Q: The target is an ASCH domain-containing protein from Gammaproteobacteria.

Target sequence: MIKKARNNELTKGLVMFYQTLKFTGSNFDRIHKGKTTTIRLGCKCFDLDKPVRLLNEDTNEEVAAQIIEVRHVRFFRLGLLDAVADGFNSEEELRAELERVYQKEVEEADIVTVIRFKKIWIRDDE

Starting minibinder sequence: SEEDEEDAIEEIAKKLGKSVKQFRKMLKRLLKDPRFQALLKRKGVTVSQLLKRYKAFLEDMPGVDFEGMSDEEIMLLFKNVLYNPQYAVNQ

Here is the predicted structure of the unmutated complex.
């Protein structure tokens, strides 16, 4: 997957990032392999009028994105399609990763926020 | 339709732990936002439909402590509801 921002207002610090979504390196790498959502424990809210910075915590790589969907649901309502959108092959992998990241068991009634993002492509009209 | 809107406002305010006056003020702030107005127009969502969506959303969130949230956080959350595919398909 190519890096998005090059020598424009987005990359030169003219883009105001009010919001950052931090990822472990492995979860960030999945963004390049088809991951289109991130799932967060709790009821999170975002300003969808502004771009979001997707940040690789391990490398400090950044990708600009637009949040296009936000869904607040109880964990038990997540299915295979949600796991696949999050970059996993199964619901079991998703649960295991959430429990690893949050260092606790994720309960069926826990509220999660499913955030769908679309990477912002920089114009190639140079 | 106006009576239905008032009933929805009362119910939403109760679920948020706010007075009707407090919620009306918040709703006015939200509806004055030009980008939000444009979003409502683009999606074809009336204020009445918006209030129905907020009511349904809050019914799904019984464990959330809205009294611990700022007005700004609640307003962002309410903007987020229009980006929830469960409530966004009225085009």
């Amino acid at each position: 997957m190519i890096k998005k921002a090059r020598n424009n207002e987005l990359t030169k610090g003219l883009v105001m990032f009010y919001q950052t979504l931090k990822f472990t390196g492995s979860n960030f790498d999945r963004i390049h392999k088809g991951k289109t959502t991130t799932i967060r424990l709790g009821c999170k809210c975002f300003d969808l009028d502004k771009p979001v910075r997707l940040l690789n915590e391990d490398t400090n790589e950044e990708v600009a994105a637009q949040i296009i969907e936000v869904r607040h649901v109880r964990f038990f309502r997540l299915g295979l399609l949600d796991a696949v959108a999050d970059g996993f092959n199964s619901e079991e992998e998703l649960r295991a990763e959430l429990e690893r990241v949050y260092q606790k068991e994720v309960e069926e009634a826990d509220i999660v926020t499913v955030i769908r993002f679309k990477k912002i492509w920089i114009r190639d009209d140079e | 339709s106006e009576e239905d809107e008032e009933d929805a406002i009362e119910e939403i305010a109760k679920k948020l732990g706010k007075s009707v006056k407090q919620f009306r003020k918040m709703l006015k702030r939200l509806l004055k936002d030009p980008r939000f107005q444009a979003l409502l127009k683009r999606k074809g969502v009336t204020v009445s439909q918006l209030l129905k969506r907020y009511k349904a959303f809050l019914e799904d969130m019984p464990g959330v402590d809205f009294e611990g949230m700022s007005d700004e956080e609640i307003m962002l959350l309410f903007k987020n509801v229009l980006y929830n595919p469960q409530y966004a398909v009225n085009q």

A: Every structure and outcome here is a model's prediction, not an experimental result.

Q: Is the binder's double mutation L76K and L77M predicted to help or harm binding?

A: Harm. In the starting design, our template, both leucines sit in helix 5. Leu76 rests against the target's Cys45, Phe46 and Asp47, and Leu77 against its Cys43, Cys45 and His72. The mutant cannot be placed reliably. A charge or a more flexible chain may suit this partly nonpolar patch poorly, but the two effects can't be separated.

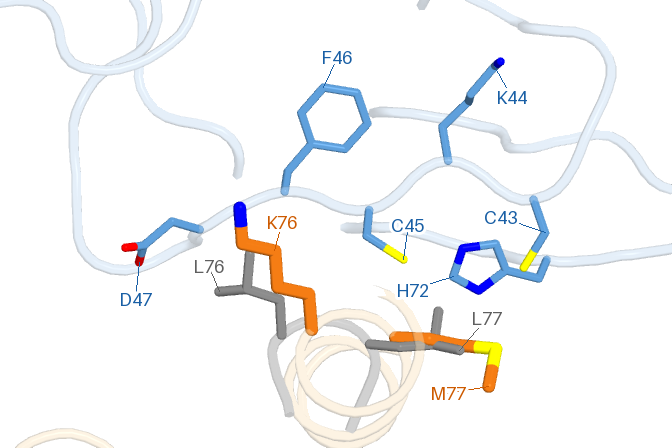
L76K and L77M near the target's Cys43, Cys45, Phe46 and His72, with old side chains gray, new ones orange and target residues blue. The close-ups each come from a single predicted structure, whose polar contacts are dashed; a bond that most other predictions lack is treated as absent in the text.

Q: Does Y83L leave the target bound more firmly than the template does?

A: No, about as firmly, by prediction. Leucine keeps this helix 5 position's contact with the target's Leu48 but loses a backbone hydrogen bond to its Val70. Elsewhere, binder Asp60 gains a salt bridge to target Arg74, while binder Pro85 leaves target Glu69. The ring seems dispensable, but the template stays.

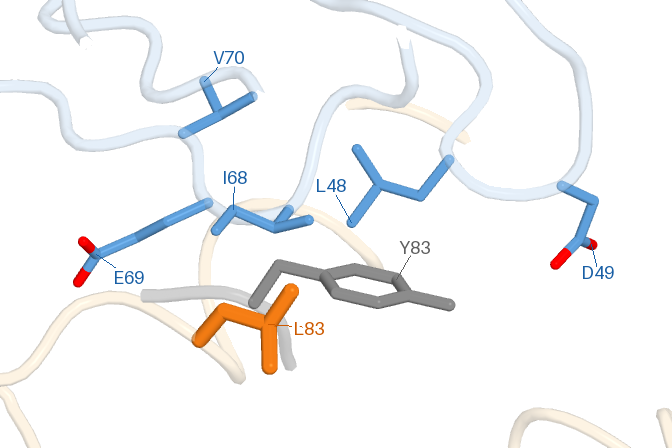
Y83L beside the target's Leu48, Ile68 and Val70.

Q: Does R35Y strengthen or weaken the modelled complex?

A: It weakens it. The binder's Arg35, in helix 3, lies against the target's Asp49 and forms a salt bridge with it. Tyrosine cannot supply that charge, but with no trustworthy placement for this design, the cause is uncertain.

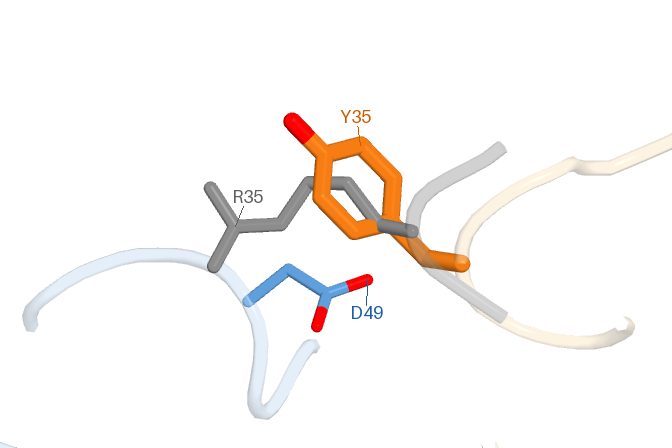
R35Y beside the target's Asp49.

Q: Should R35K help or harm binding?

A: Neither, really, in the prediction. The shorter lysine stays positive but only grazes the target's Asp49, and the salt bridge disappears. That suggests the bridge is worth little, and that its loss alone doesn't explain the tyrosine result. The template keeps arginine.

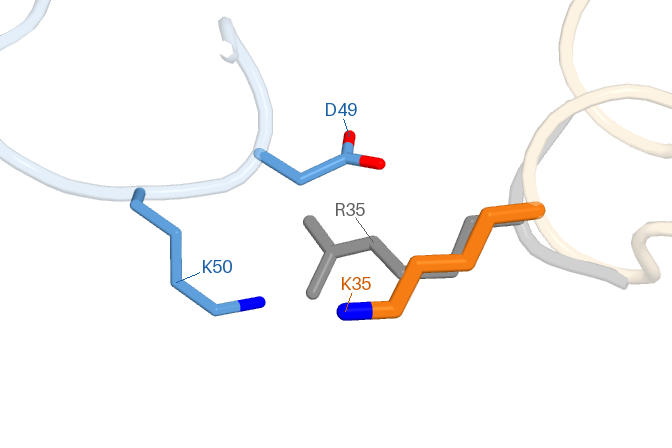
R35K near the target's Asp49 and Lys50.

Q: Is the target expected to be held more firmly with L77A?

A: No, less firmly. No dependable binding arrangement emerges. Alanine's methyl group probably cannot fill the space that leucine occupies among the target's Cys43, Cys45 and His72.

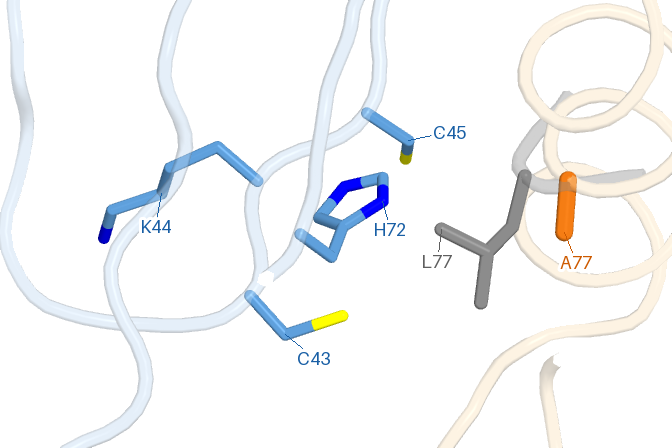
L77A, laid onto the earlier design's pose, near the target's Cys43, Cys45 and His72.

Q: Do R35K and N84Y together strengthen or weaken the complex?

A: The prediction is weaker, and the binder's position becomes uncertain. Its Asn84, in the loop after helix 5, normally leans on the target's Arg71. Since R35K alone changes little, suspicion falls on the bulky tyrosine, though the combination could matter.

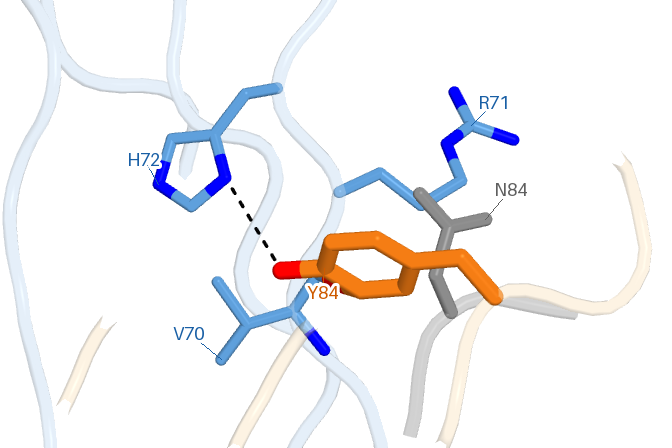
N84Y near the target's Val70, Arg71 and His72.

Q: Tell me whether D33E with L77V is predicted to help or harm.

A: It harms, leaving no convincing docked structure. The binder's loop residue Asp33 has no lasting target contact, so L77V is the likelier cause, although it isn't isolated. Valine is shorter than leucine and less comfortable in a helix, and may not reach the target's cysteines.

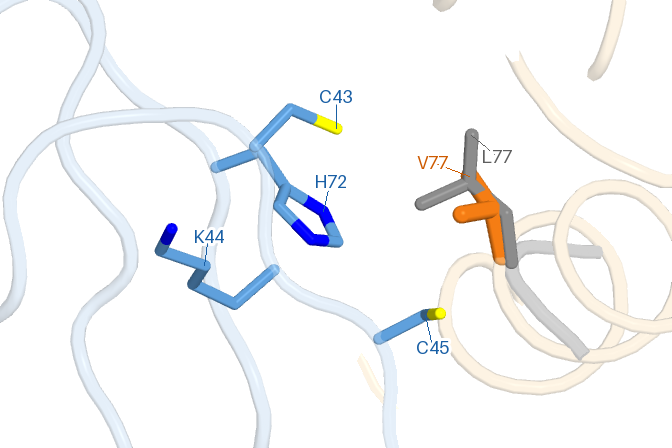
L77V near the target's Cys43, Cys45 and His72.

Q: Does Y83N give a firmer hold than the template?

A: Yes, a firmer one is predicted. Asparagine still touches the target's Leu48, and a hydrogen bond to the backbone of target Ile68 replaces the one to Val70. A small amide is well suited to a strand's exposed backbone. Binder Asp60 also pairs with target Arg74, but it does so with Y83L too, so the new hydrogen bond is the better explanation. This becomes the template.

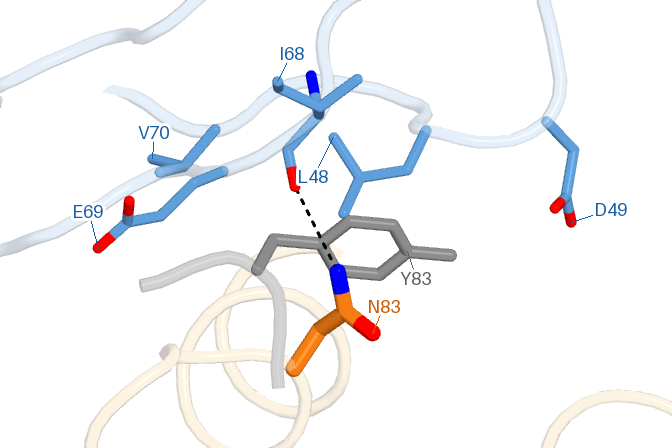
Y83N beside the target's Leu48, Ile68 and Val70.

Q: Does R35F strengthen or weaken the complex?

A: It strengthens the modelled complex and is carried forward. Phenylalanine gives up the salt bridge but lies against both Leu48 and Asp49 of the target, while binder Pro85 slips off target Glu69. Covering a nonpolar leucine appears more valuable than pairing charges. The earlier tyrosine's hydroxyl may interfere with this, though that design uses a different template.

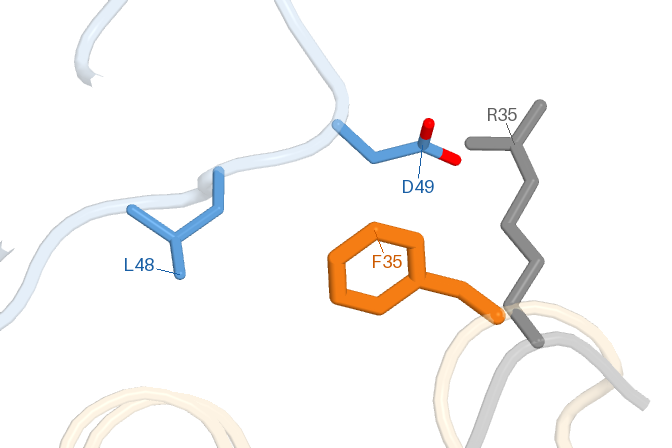
R35F beside the target's Leu48 and Asp49.

Q: Would D60E, M69Q, L76Q and Q86N together help or harm?

A: They greatly harm predicted binding, and no reliable complex forms. In the template, binder Asp60 in helix 4 pairs with target Arg74, while the binder's loop residues Met69 and Gln86 only brush the target. Making binder Leu76 polar may spoil its fit against target Cys45 and Phe46, but no single mutation can be blamed.

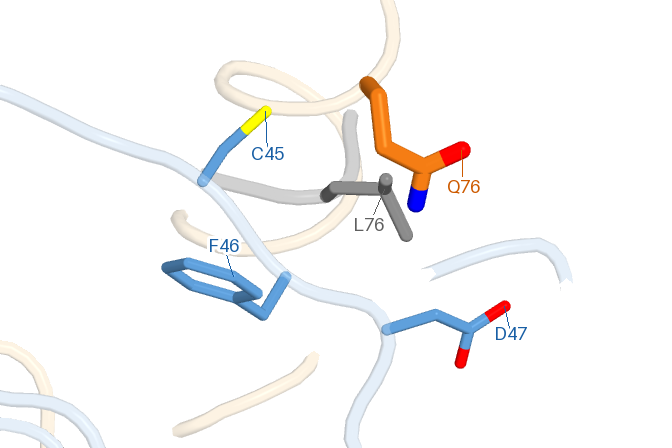
L76Q near the target's Cys45, Phe46 and Asp47.

Q: Is the target bound more firmly with P62L and N80D?

A: No, far less firmly, according to a prediction that cannot settle on a placement. The binder's Pro62, in a loop, meets target Arg74. Its Asn80, in helix 5, touches target Val70 and hydrogen-bonds to the backbone of target Phe46. Aspartate adds a charge and lacks the amide's hydrogen-bond donor, a plausible problem, though P62L may contribute.

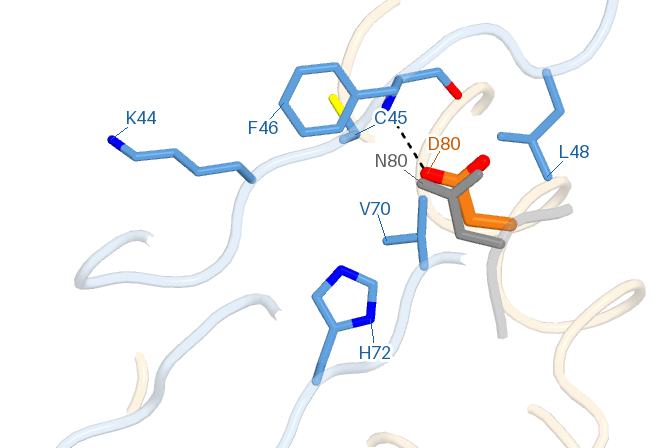
N80D near the target's Phe46 and Val70.

Q: Does N80Q alone strengthen or weaken the complex?

A: It is predicted to weaken it greatly, again leaving the docking unresolved. Glutamine keeps the amide and adds just one carbon, so the site between the target's Phe46 and Val70 seems to demand a particular length.

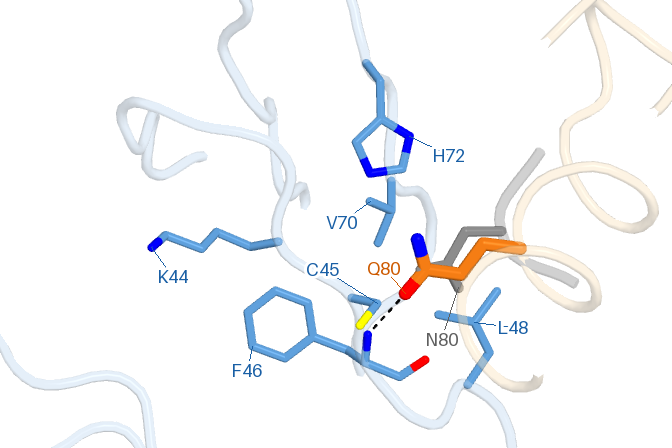
N80Q near the target's Phe46, Val70 and His72.

Q: Do E3L, K55D, M69W and N84D together help or harm?

A: They help predicted binding, and all four enter the template. Binder positions 3 and 55, in helices 1 and 4, make no consistent target contact before or after. Binder Trp69 covers target Cys43 and Cys45, where methionine only skimmed Cys45. Binder Asp84 keeps the contact with the target's positive Arg71 but sits near its like-charged Glu69.

The binder's Phe66 takes over from its Met61 and Leu77 at target Cys43, and its Pro85 returns to target Glu69. Better nonpolar coverage could explain the gain, but no mutation is isolated.

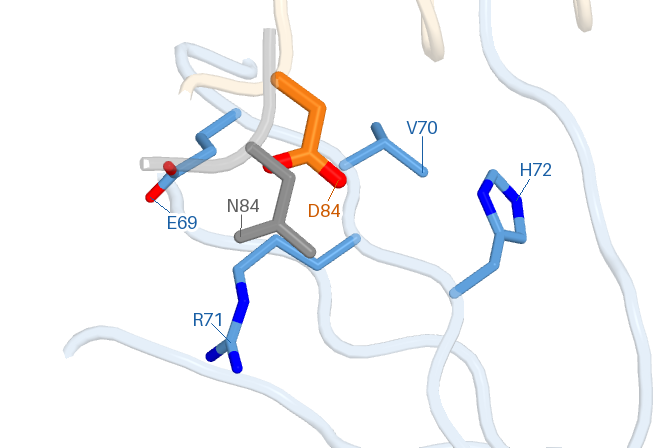
N84D near the target's Glu69 and Arg71.

Q: On this template, does N80Q hold the target more firmly?

A: No, the computed hold is far weaker. Glutamine keeps the bond to the target's Phe46 backbone, adds bonds to its Lys44 backbone and His72, and touches its Cys45, Leu48 and Val70. Binder Phe66 loses target Cys43, but the contacts hardly explain so large a drop. The longer chain may crowd the site.

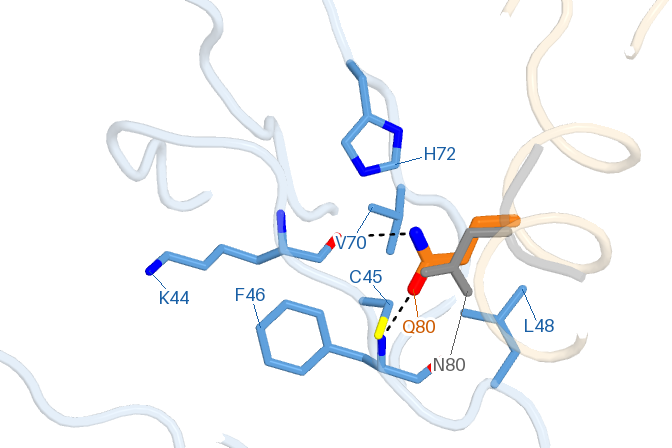
N80Q among the target's Lys44, Cys45, Phe46, Leu48, Val70 and His72.

Q: Does P62A with N80Q strengthen or weaken the complex?

A: It weakens the predicted complex greatly. Binder Pro62 now only skims target Arg74, whereas Ala62 and nearby Asp60 hydrogen-bond to it through their backbones. Binder Lys79 also pairs with target Asp49. Gln80 again bonds to target Phe46 and His72, but the binder's Phe35, Val64 and Leu77 lose the target's Leu48, Cys43 and His72, respectively. Glutamine, damaging alone, is the likely cause.

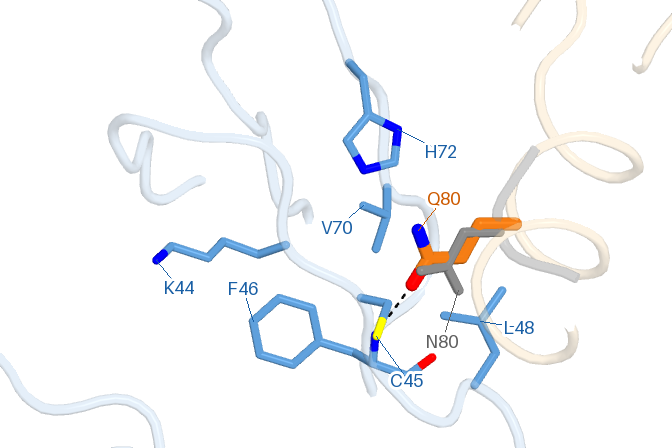
N80Q among the target's Cys45, Phe46, Leu48, Val70 and His72.

Q: Does P62A with E73K help or harm?

A: It helps, in the model, and both mutations join the template. The backbones of binder Ala62 and Asp60 again bond to target Arg74, perhaps because removing proline frees the loop. In helix 5, binder Lys73 touches target Cys45 as glutamate did. Binder Asn80 gains contact with that cysteine while Trp69 loses it, and binder Val64 leaves target Cys43. Neither mutation can take sole credit.

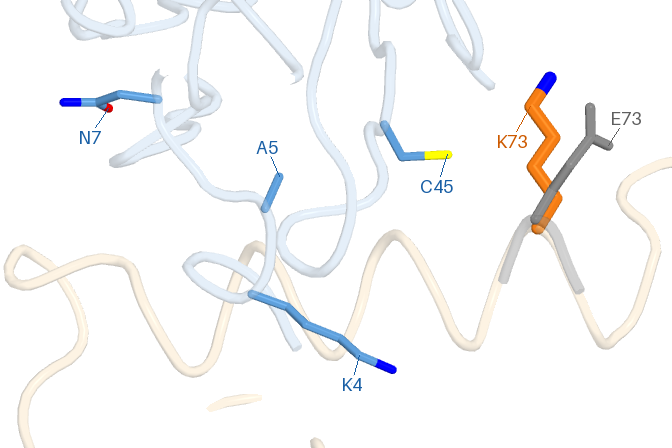
E73K near the target's Lys4, Asn7 and Cys45.

Q: Does V64P leave the target bound more firmly?

A: No, much less firmly, by prediction. Proline sits closer against target Ile111 than valine does, but binder Phe66 loses target Cys43. Binder Asp84 also moves away from target Glu69, easing a repulsion to no avail. Proline's rigid backbone may distort the loop that presents Phe66.

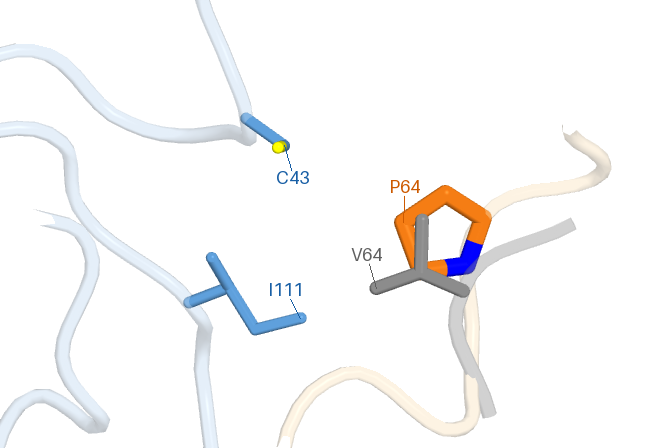
V64P near the target's Cys43 and Ile111.

Q: Do F35Y and Y87W strengthen or weaken the complex?

A: They weaken it in the model. Binder Tyr35 keeps target Asp49 but loses Leu48, consistent with an unwelcome hydroxyl. In the binder's terminal loop, Trp87 gives up tyrosine's faint contact with target His72, and neighboring Gln86 loses its hydrogen bond to that histidine's backbone. Either mutation could be responsible.

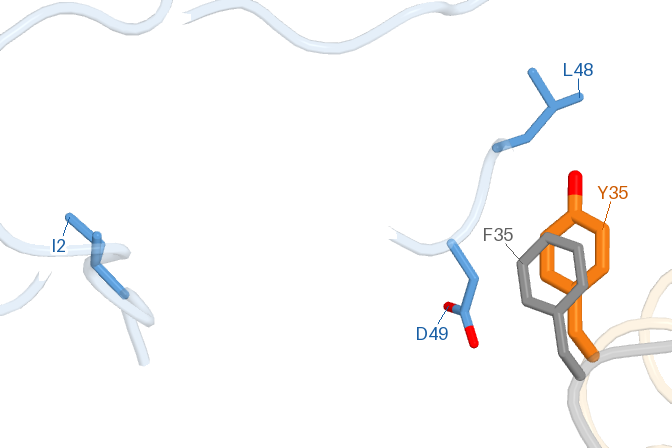
F35Y near the target's Leu48 and Asp49.

Q: Does F35Y with N80G help or harm?

A: It harms predicted binding severely. Binder Tyr35 again misses target Leu48. Gly80, with no side chain, loses the bond to target Phe46 and scarcely reaches target Leu48 and Val70, and glycine can also loosen a helix. The binder's Asn83 and Gln86 lose their bonds to the target's backbone. Target Asp49 gains a salt bridge with binder Lys79 but also an unfavorable neighbor in binder Asp33. The larger drop points toward N80G, without isolating it.

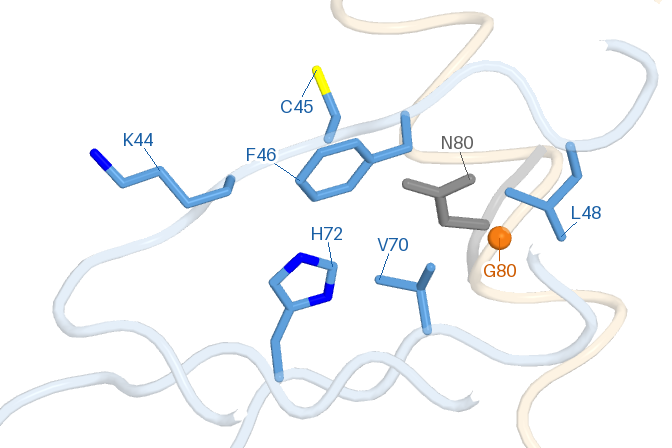
N80G near the target's Phe46, Leu48 and Val70.

Q: Which design is best overall?

A: The template carrying E3L, R35F, K55D, P62A, M69W, E73K, Y83N and N84D. It is predicted to bind far better than the start, with a confidently modelled interface.

Final sequence: SELDEEDAIEEIAKKLGKSVKQFRKMLKRLLKDPFFQALLKRKGVTVSQLLKRYDAFLEDMAGVDFEGWSDEKIMLLFKNVLNDPQYAVNQ

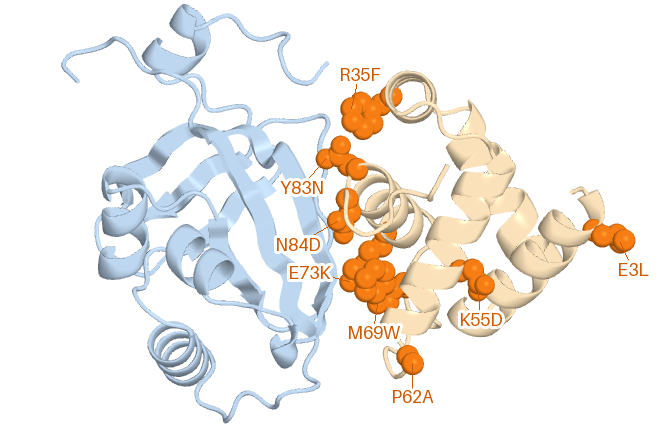
The final complex, with the target pale blue, the binder pale orange and side chains that differ from the start as orange spheres.

Q: What does this target want from a binder?

A: The predictions favor nonpolar cover for the target's loop from Cys43 to Asp49, together with well-placed hydrogen bonds to its backbone. On the binder, that means leucines at 76 and 77 against the cysteine patch, phenylalanine at 35 against target Leu48, and asparagines at 80 and 83 reaching the backbones of target Phe46 and Ile68. Asn80 looks especially exacting, since every design replacing it fares far worse.

In support, the binder's Phe66 and Trp69 cover target Cys43, its Phe57 and Met61 meet target His72, and its Gln86 bonds to that histidine's backbone. The backbones of binder Asp60 and Ala62 engage target Arg74. Trp69 and Ala62 are favored only as parts of combinations.

The predictions argue against shrinking binder position 77, tyrosine at 35 and proline at 64, and more tentatively against polar residues at 76 or a bulky ring at 84. Extra contacts and salt bridges do not by themselves improve predicted binding, so fit appears to matter more.